User: My target is 7,8-dihydroneopterin aldolase from Rhodobacterales, an enzyme of folate biosynthesis, and my binder is a nanobody.

Target: MLEQIYVKDYVCDAEIGVFESEYGLNQRLMFNITLDVDYSNVIRSDNLSDVLSYEIIIEAINKYLSEKRLNLLETLADNICNYCLLKREVKMIDIRIEKLDRINGSLGVRLVRRRE

Starting nanobody: QVQLVESGGGLVQAGGSLRLSCAASGFTFSDFAMHWYRQAPGKEREWVAAIYRDPSDTHYADSVKGRFTISRDNAKNTVYLQMNSLKPEDTAVYYCNVKITTPGGPSYDYWGQGTQVTVSA

A model of the two together, with the target as the first chain:
């Protein structure tokens, strides 16, 4: 049984980037992350699966924003992908991360990874 | 409550040195990056230096690179700014800053009261 879980338009303040003007400055990052999750061998319970599934996405974001200041959105995206894919049930991750404060509009990266 | 208290400012001749300290309380100091900023009369506050959770992870504004050194002592909840080869252009109020982020949420900036550094020609 395949399900998708996701975080949509999730905004965090973060310090990121290579330019001197980005040091000491919080930027708004917007996350859009979708996981394909395979529950084929899991007995489904209202108490266990739904809460823990959503929390892995938020947990990954918080971990990699707090451990170390990063220079590149690509590195952040790759770290989040690797973390989520440690869970065997996760078969695909589609992540988009956008800086909201650099231009009139947004700019960012998108990474799609599949378990092979 | 988060509290930051700067000290070590004063009057010094050009070419001299000062060491600023910032004592922190009200949060888990070792979990957060610490920053120094400064504000000269009539100018906007500008970023000077940062030190991250790994104390070897330090960064500096171009105007102070090679002259200033940021460090931290997690056992004393204190961040330092060693300022060498001071120039009149370094004259400013120096502020300590921490950005505390709620998990999955916004960050909040906390500032000390500042310490005056005056560099005479």
């Amino acid at each position: 049984m395949l399900e998708q879980i996701y975080v949509k338009d999730y905004v965090c303040d973060a310090e990121i980037g290579v330019f001197e003007s980005e040091y000491g400055l919080n930027q708004r990052l917007m996350f859009n992350i979708t996981l394909d999750v395979d529950y084929s061998n899991v007995i489904r319970s209202d108490n266990l699966s739904d809460v823990l599934s959503y929390e892995i996405i938020i947990e990954a974001i918080n971990k990699y924003l707090s451990e170390k200041r990063l220079n590149l959105l690509e590195t952040l995206a790759d770290n989040i992908c690797n973390y989520c894919l440690l869970k065997r049930e996760v078969k695909m991750i589609d992540i988009r991360i956008e800086k909201l404060d650099r231009i009139n509009g947004s700019l960012g990266v998108r990474l799609v990874r599949r378990r092979e | 409550q988060v509290q930051l208290v700067e000290s070590g400012g004063g009057l010094v001749q050009a070419g001299g040195s000062l060491r600023l300290s910032c004592a922190a309380s009200g949060f888990t100091f070792s979990d957060f990056a610490m920053h120094w900023y400064r504000q000269a009369p009539g100018k906007e506050r500008e970023w000077v230096a940062a030190i991250y959770r790994d104390p070897s992870d330090t960064h500096y504004a171009d105007s102070v690179k090679g002259r200033f050194t940021i460090s931290r002592d997690n056992a004393k909840n204190t961040v330092y700014l060693q300022m060498n080869s001071l120039k009149p252009e370094d004259t400013a109020v120096y502020y300590c800053n921490v950005k505390i982020t709620t998990p999955g949420g916004p960050s909040y900036d906390y500032w000390g009261q500042g310490t005056q550094v005056t560099v005479s020609a």

What is the site like?

Advisor: It spans target strand residues Y10 to D13, loop residues E15, Y23, G24, N26, K68 and R69, and helical residues E20, N62 and L65 to E67. Numbering is sequential along each chain, with no antibody scheme. All structures and outcomes here are computed, and none is experimentally measured.

User: What happens with T to S at binder position 101, G to R at 105, Y to D at 108 and D to N at 109?

Advisor: All four lie in CDR3, the third binding loop. Their original contacts are unknown, since the starting nanobody has no reliable placement on the target. The variant is predicted to be deleterious. It cannot be placed reliably either, so the start remains the working design.

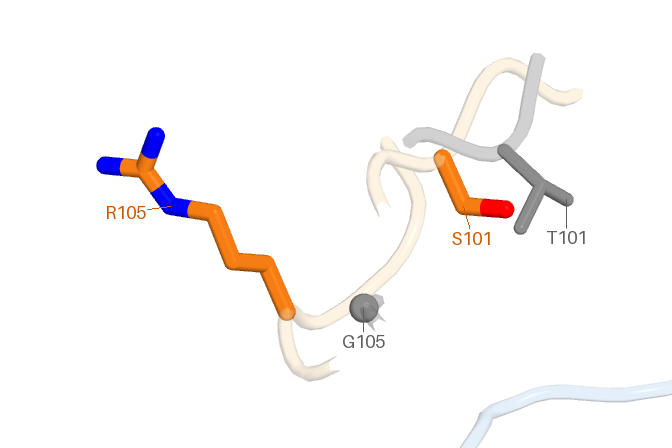
G to R at 105 and T to S at 101, with old side chains gray and new ones orange; target residues, blue in close-ups, are too distant to appear. The close-ups each come from a single predicted structure, whose polar contacts are dashed; a bond that most other predictions lack is treated as absent in the text.

User: And H to N at position 59, P to V at 106, S to A at 107 and D to N at 109?

Advisor: H59 is in CDR2 and the rest in CDR3, with no known partners. This set is predicted to be deleterious and is dropped. Its position is too uncertain to suggest why.

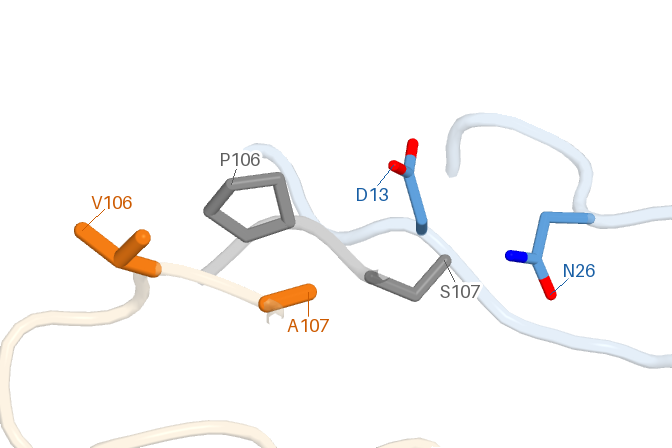
S to A at 107 and P to V at 106, with target D13 and N26.

User: What about K to D at position 99 with P to G at 103?

Advisor: Neither CDR3 residue has established contacts. The prediction is deleterious. The pair reverses a charge and may loosen the loop, but no dependable interface links either change to the result.

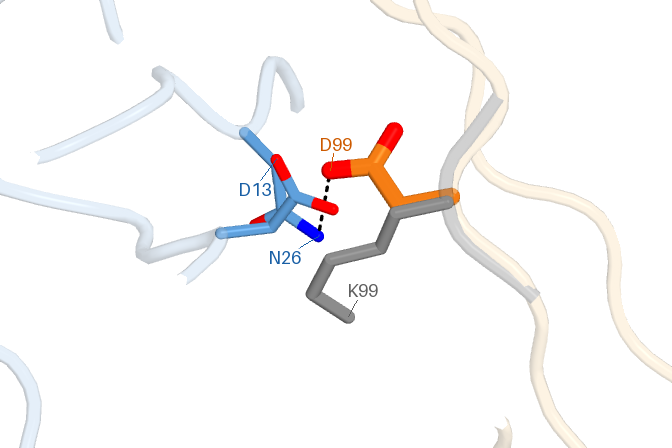
K to D at 99 with target D13 and N26, the old binder overlaid on the new pose.

User: P to G at position 55 and T to G at 102?

Advisor: These sit in CDR2 and CDR3, their partners unknown. Together they are predicted to be deleterious. Glycine can make loops costlier to order, though without a trustworthy pose that is conjecture.

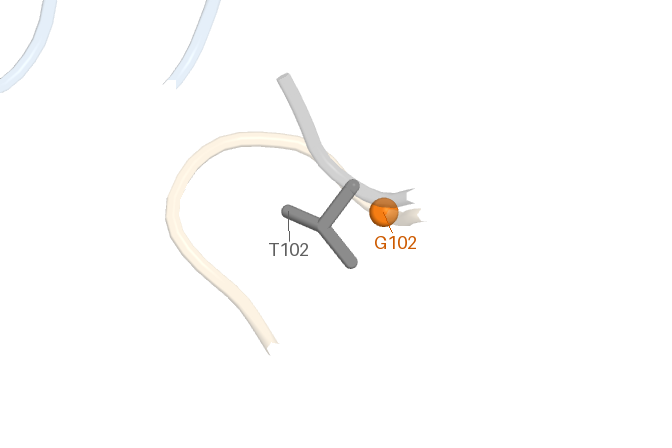
T to G at 102, the old binder overlaid on the new pose, with no target residue near enough to draw.

User: How about R to N at position 53 and G to M at 104?

Advisor: Again these are CDR2 and CDR3 residues without defined contacts. A deleterious effect is predicted, and the placement stays unresolved, leaving it unexplained.

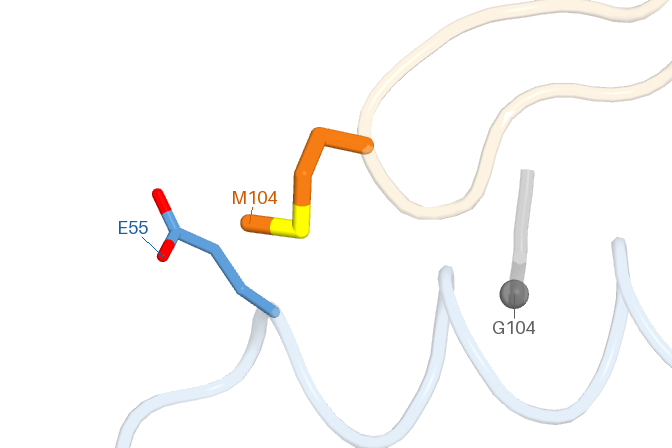
G to M at 104 with target E55, the old binder overlaid on the new pose.

User: G to Y at position 104 with S to E at 107?

Advisor: What these CDR3 residues originally touch is unclear. Adding this ring and acid is predicted to be deleterious, with no credible contacts to interpret. The working design is unchanged.

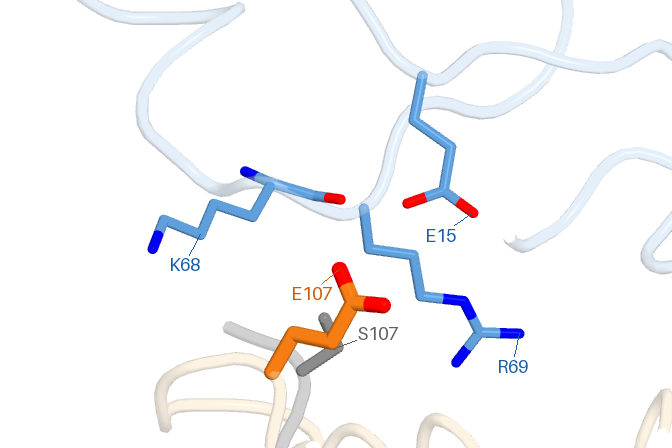
S to E at 107 with target E15, K68 and R69, the old binder overlaid on the new pose.

User: Y to W at position 52 with G to R at 105?

Advisor: Neither Y52 in CDR2 nor G105 in CDR3 has known partners. The pair is predicted to be strongly beneficial and becomes the working design. The nanobody now adopts a definite pose, with W52 against target E15, S66, K68 and R69, while R105 makes no lasting contact. The broad indole plausibly suits the aliphatic stretches of those charged side chains, although this variant cannot separate the two replacements.

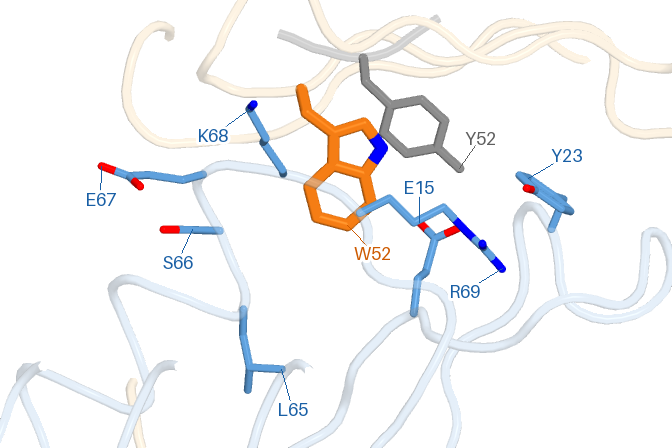
Y to W at 52 with target E15, Y23 and L65 to R69.

User: What does K to R at position 99 do?

Advisor: K99 rests against target G24 and hydrogen bonds to its backbone. The replacement is predicted to be strongly deleterious, and the pose becomes uncertain. Since the charge is preserved, arginine's wider tip probably fits poorly where lysine's amine sits.

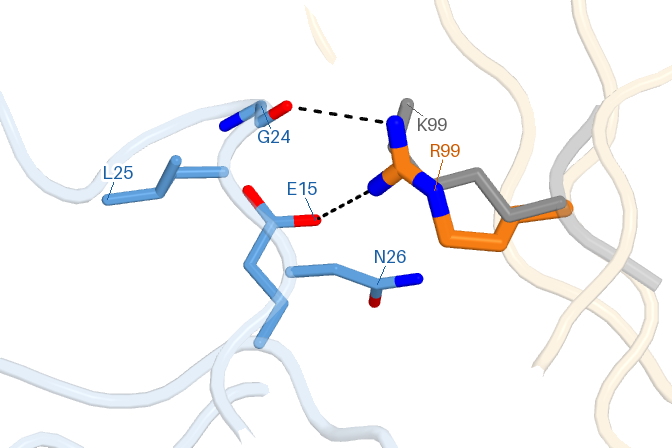
K to R at 99 with target E15, G24, L25 and N26.

User: D to W at position 54 and G to T at 104?

Advisor: D54 in CDR2 forms a salt bridge with target K68 and a backbone hydrogen bond with E67. The backbone of G104 bonds to target Y10. The predicted effect is strongly deleterious, with no reliable placement left. Trading the salt bridge for bulk may be responsible, as may restricting the backbone at 104.

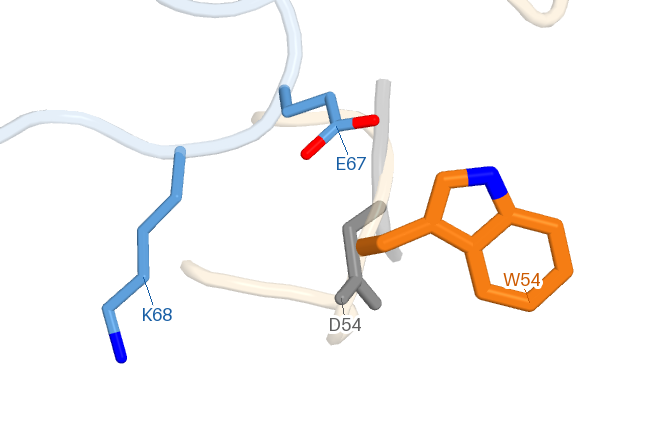
D to W at 54 with target E67 and K68.

User: What of W to D at position 52, P to V at 103, G to F at 104 and R to W at 105?

Advisor: W52 lies against target E15, S66, K68 and R69, P103 meets N62, and G104 bonds to Y10; R105 has no regular partner. This variant is predicted to be strongly deleterious and loses its defined pose. A small acid near target E15 seems a poor substitute for indole, but the CDR3 replacements could also contribute.

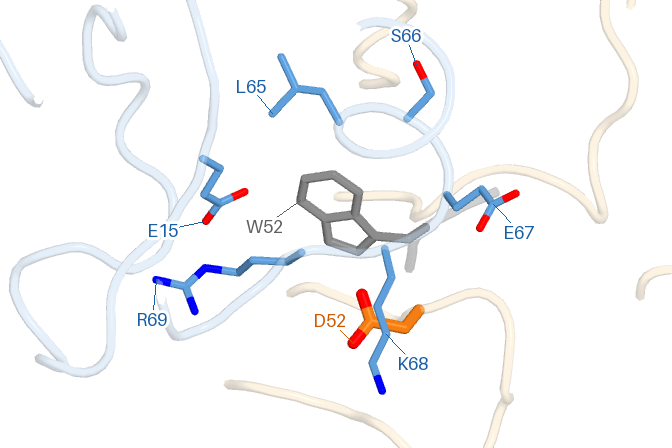
W to D at 52 with target E15 and L65 to R69.

User: P to L at position 103 alone?

Advisor: P103 leans on target N62. Leucine is predicted to be neutral, so proline stays. L103 only grazes target Y10, I58 and N62, while binder D62 gains contact with target E20. The position appears too peripheral to reward a larger hydrophobic group.

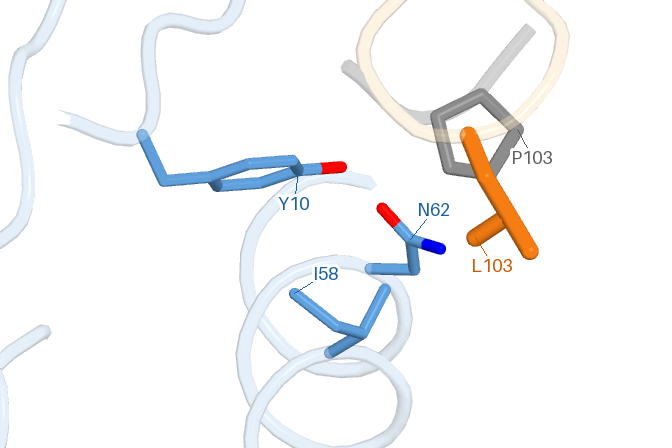
P to L at 103 with target Y10, I58 and N62.

User: W to Y at position 52, T to I at 58, T to Y at 102 and R to G at 105?

Advisor: Of these, only W52 consistently touches the target, at E15, S66, K68 and R69. The combination is predicted to be strongly deleterious, and no clear pose survives. Tyrosine may cover that patch inadequately, though its effect is not isolated.

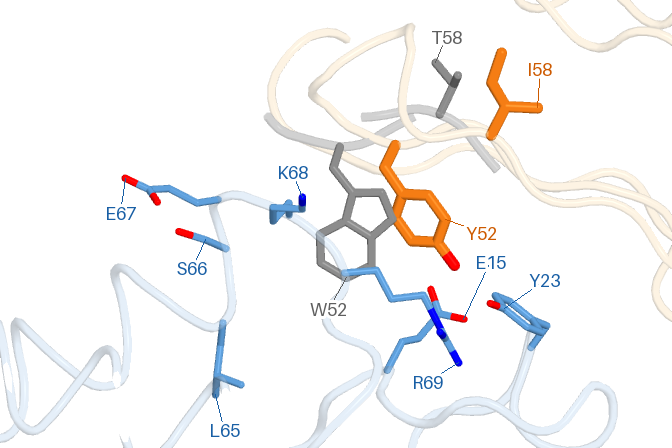
W to Y at 52 and T to I at 58, with target E15, Y23 and L65 to R69.

User: And D to S at position 57?

Advisor: D57 in CDR2 contacts target K68 and hydrogen bonds to the R69 backbone. Serine is predicted to be beneficial and joins the working design. It keeps both interactions, while binder D54 and D62 settle against target E67 and E20, respectively. Perhaps a small neutral group serves the same role with less negative charge crowding binder D54.

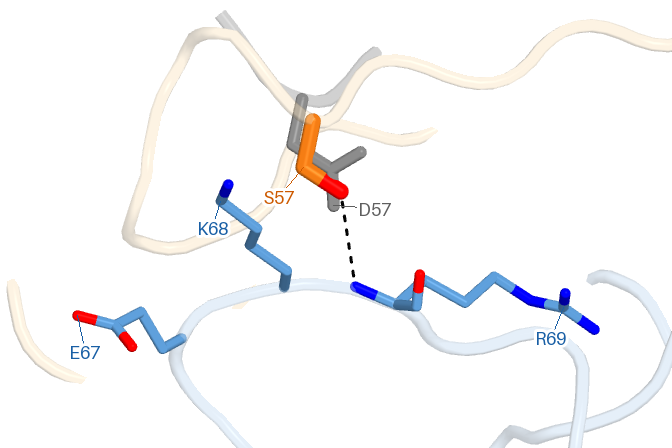
D to S at 57 with target E67, K68 and R69.

User: W to T at position 52?

Advisor: W52 still covers target E15, S66, K68 and R69. Threonine is predicted to be strongly deleterious, leaving the nanobody without a dependable placement. This isolates position 52 and suggests that the interface relies on its large ring.

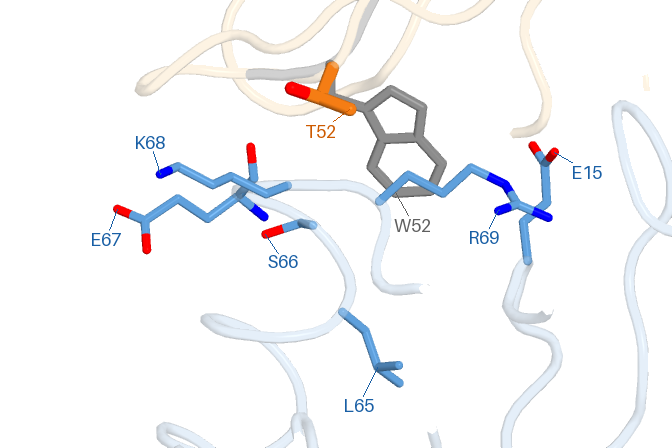
W to T at 52 with target E15 and L65 to R69, the variant overlaid on the earlier pose.

User: T to R at position 101, P to D at 103, R to G at 105 and P to K at 106?

Advisor: T101 and R105 have no stable partners, while P103 now brushes target Y10 and P106 brushes D13. The set is predicted to be beneficial, and all four carry forward. R101 lies along target C12 and L65 and hydrogen bonds to N62 and the D13 backbone. G105 also bonds to D13, backbone to backbone, while D103 and K106 remain marginal. Binder K99 gains contact with target E15, and S107 loses a hydrogen bond to D13. Arginine's reach and glycine's flexibility may together seat CDR3 against the strand, but no replacement earns sole credit.

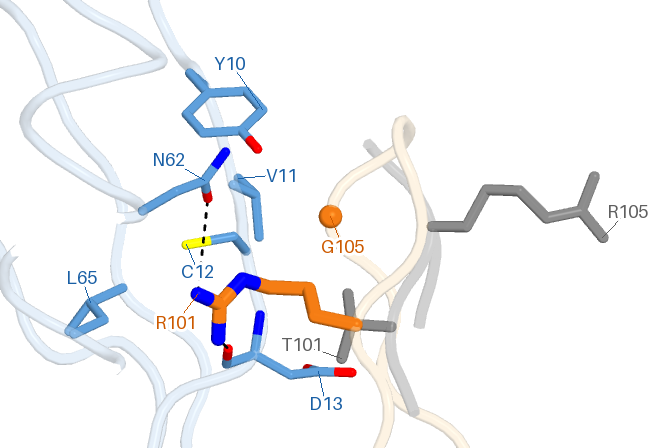
T to R at 101 and R to G at 105, with target Y10 to D13, N62 and L65.

User: G to K at position 104 and S to D at 107?

Advisor: G104 skims target Y10 and V11. S107 touches target D13, bonds to it through its own backbone, and hydrogen bonds to N26. This pair is predicted to be deleterious and is not kept. D107 retains those bonds but brings negative charge beside D13, and K104 only grazes V11. Binder K99 and R101 lose packing against target G24 and L65, respectively. Repulsion is a plausible cause, as is losing glycine's flexibility.

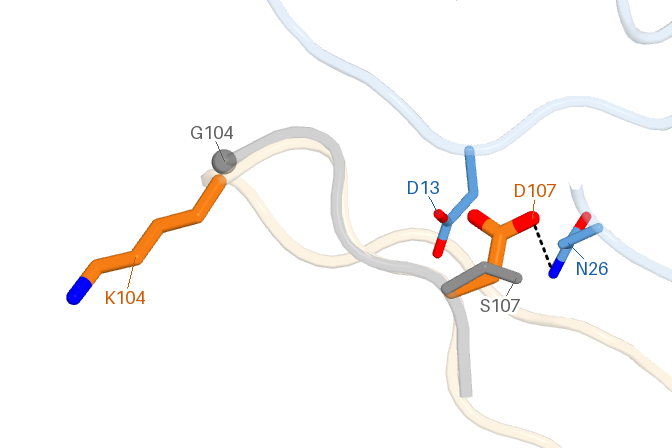
S to D at 107 and G to K at 104, with target D13 and N26.

User: Which design comes out best overall?

Advisor: The one carrying W52, S57, R101, D103 and K106, with position 105 back to glycine. Its interface is confidently modelled, and its predicted binding is far better than the start's.

Final nanobody: QVQLVESGGGLVQAGGSLRLSCAASGFTFSDFAMHWYRQAPGKEREWVAAIWRDPSSTHYADSVKGRFTISRDNAKNTVYLQMNSLKPEDTAVYYCNVKIRTDGGKSYDYWGQGTQVTVSA

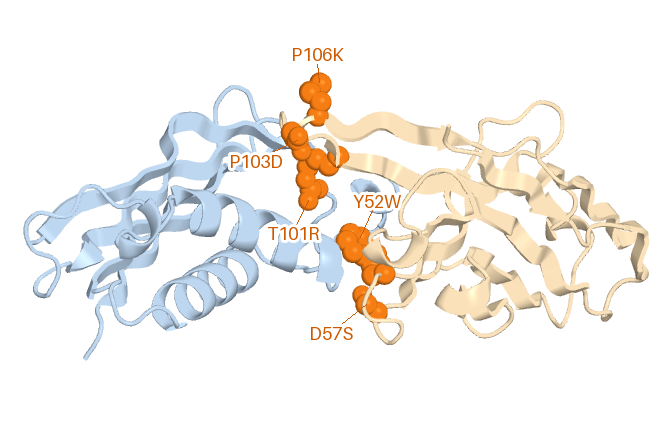
The final complex, target pale blue and binder pale orange, with side chains that differ from the start as orange spheres.

User: What does this target want from a binder?

Advisor: The predictions favor a CDR2 that covers target S66 to R69, with tryptophan at 52 and a small, neutral hydrogen-bonding residue at 57. Binder D54 supplies an acid for target K68, and R53 bonds to S66.

In CDR3, they favor lysine at 99 for the target G24 backbone. Grouped replacements also support a long arginine at 101, glycine at 105 and uncharged serine at 107 along target D13. Binder H35, Y37, W47, H59 and D62 complete the interface around target E15, E20, Y23 and G24, though none is varied alone.

The predictions argue against shrinking W52 or putting arginine at 99. More tentatively, they disfavor bulk at 54, an acid at 107 and replacing G104.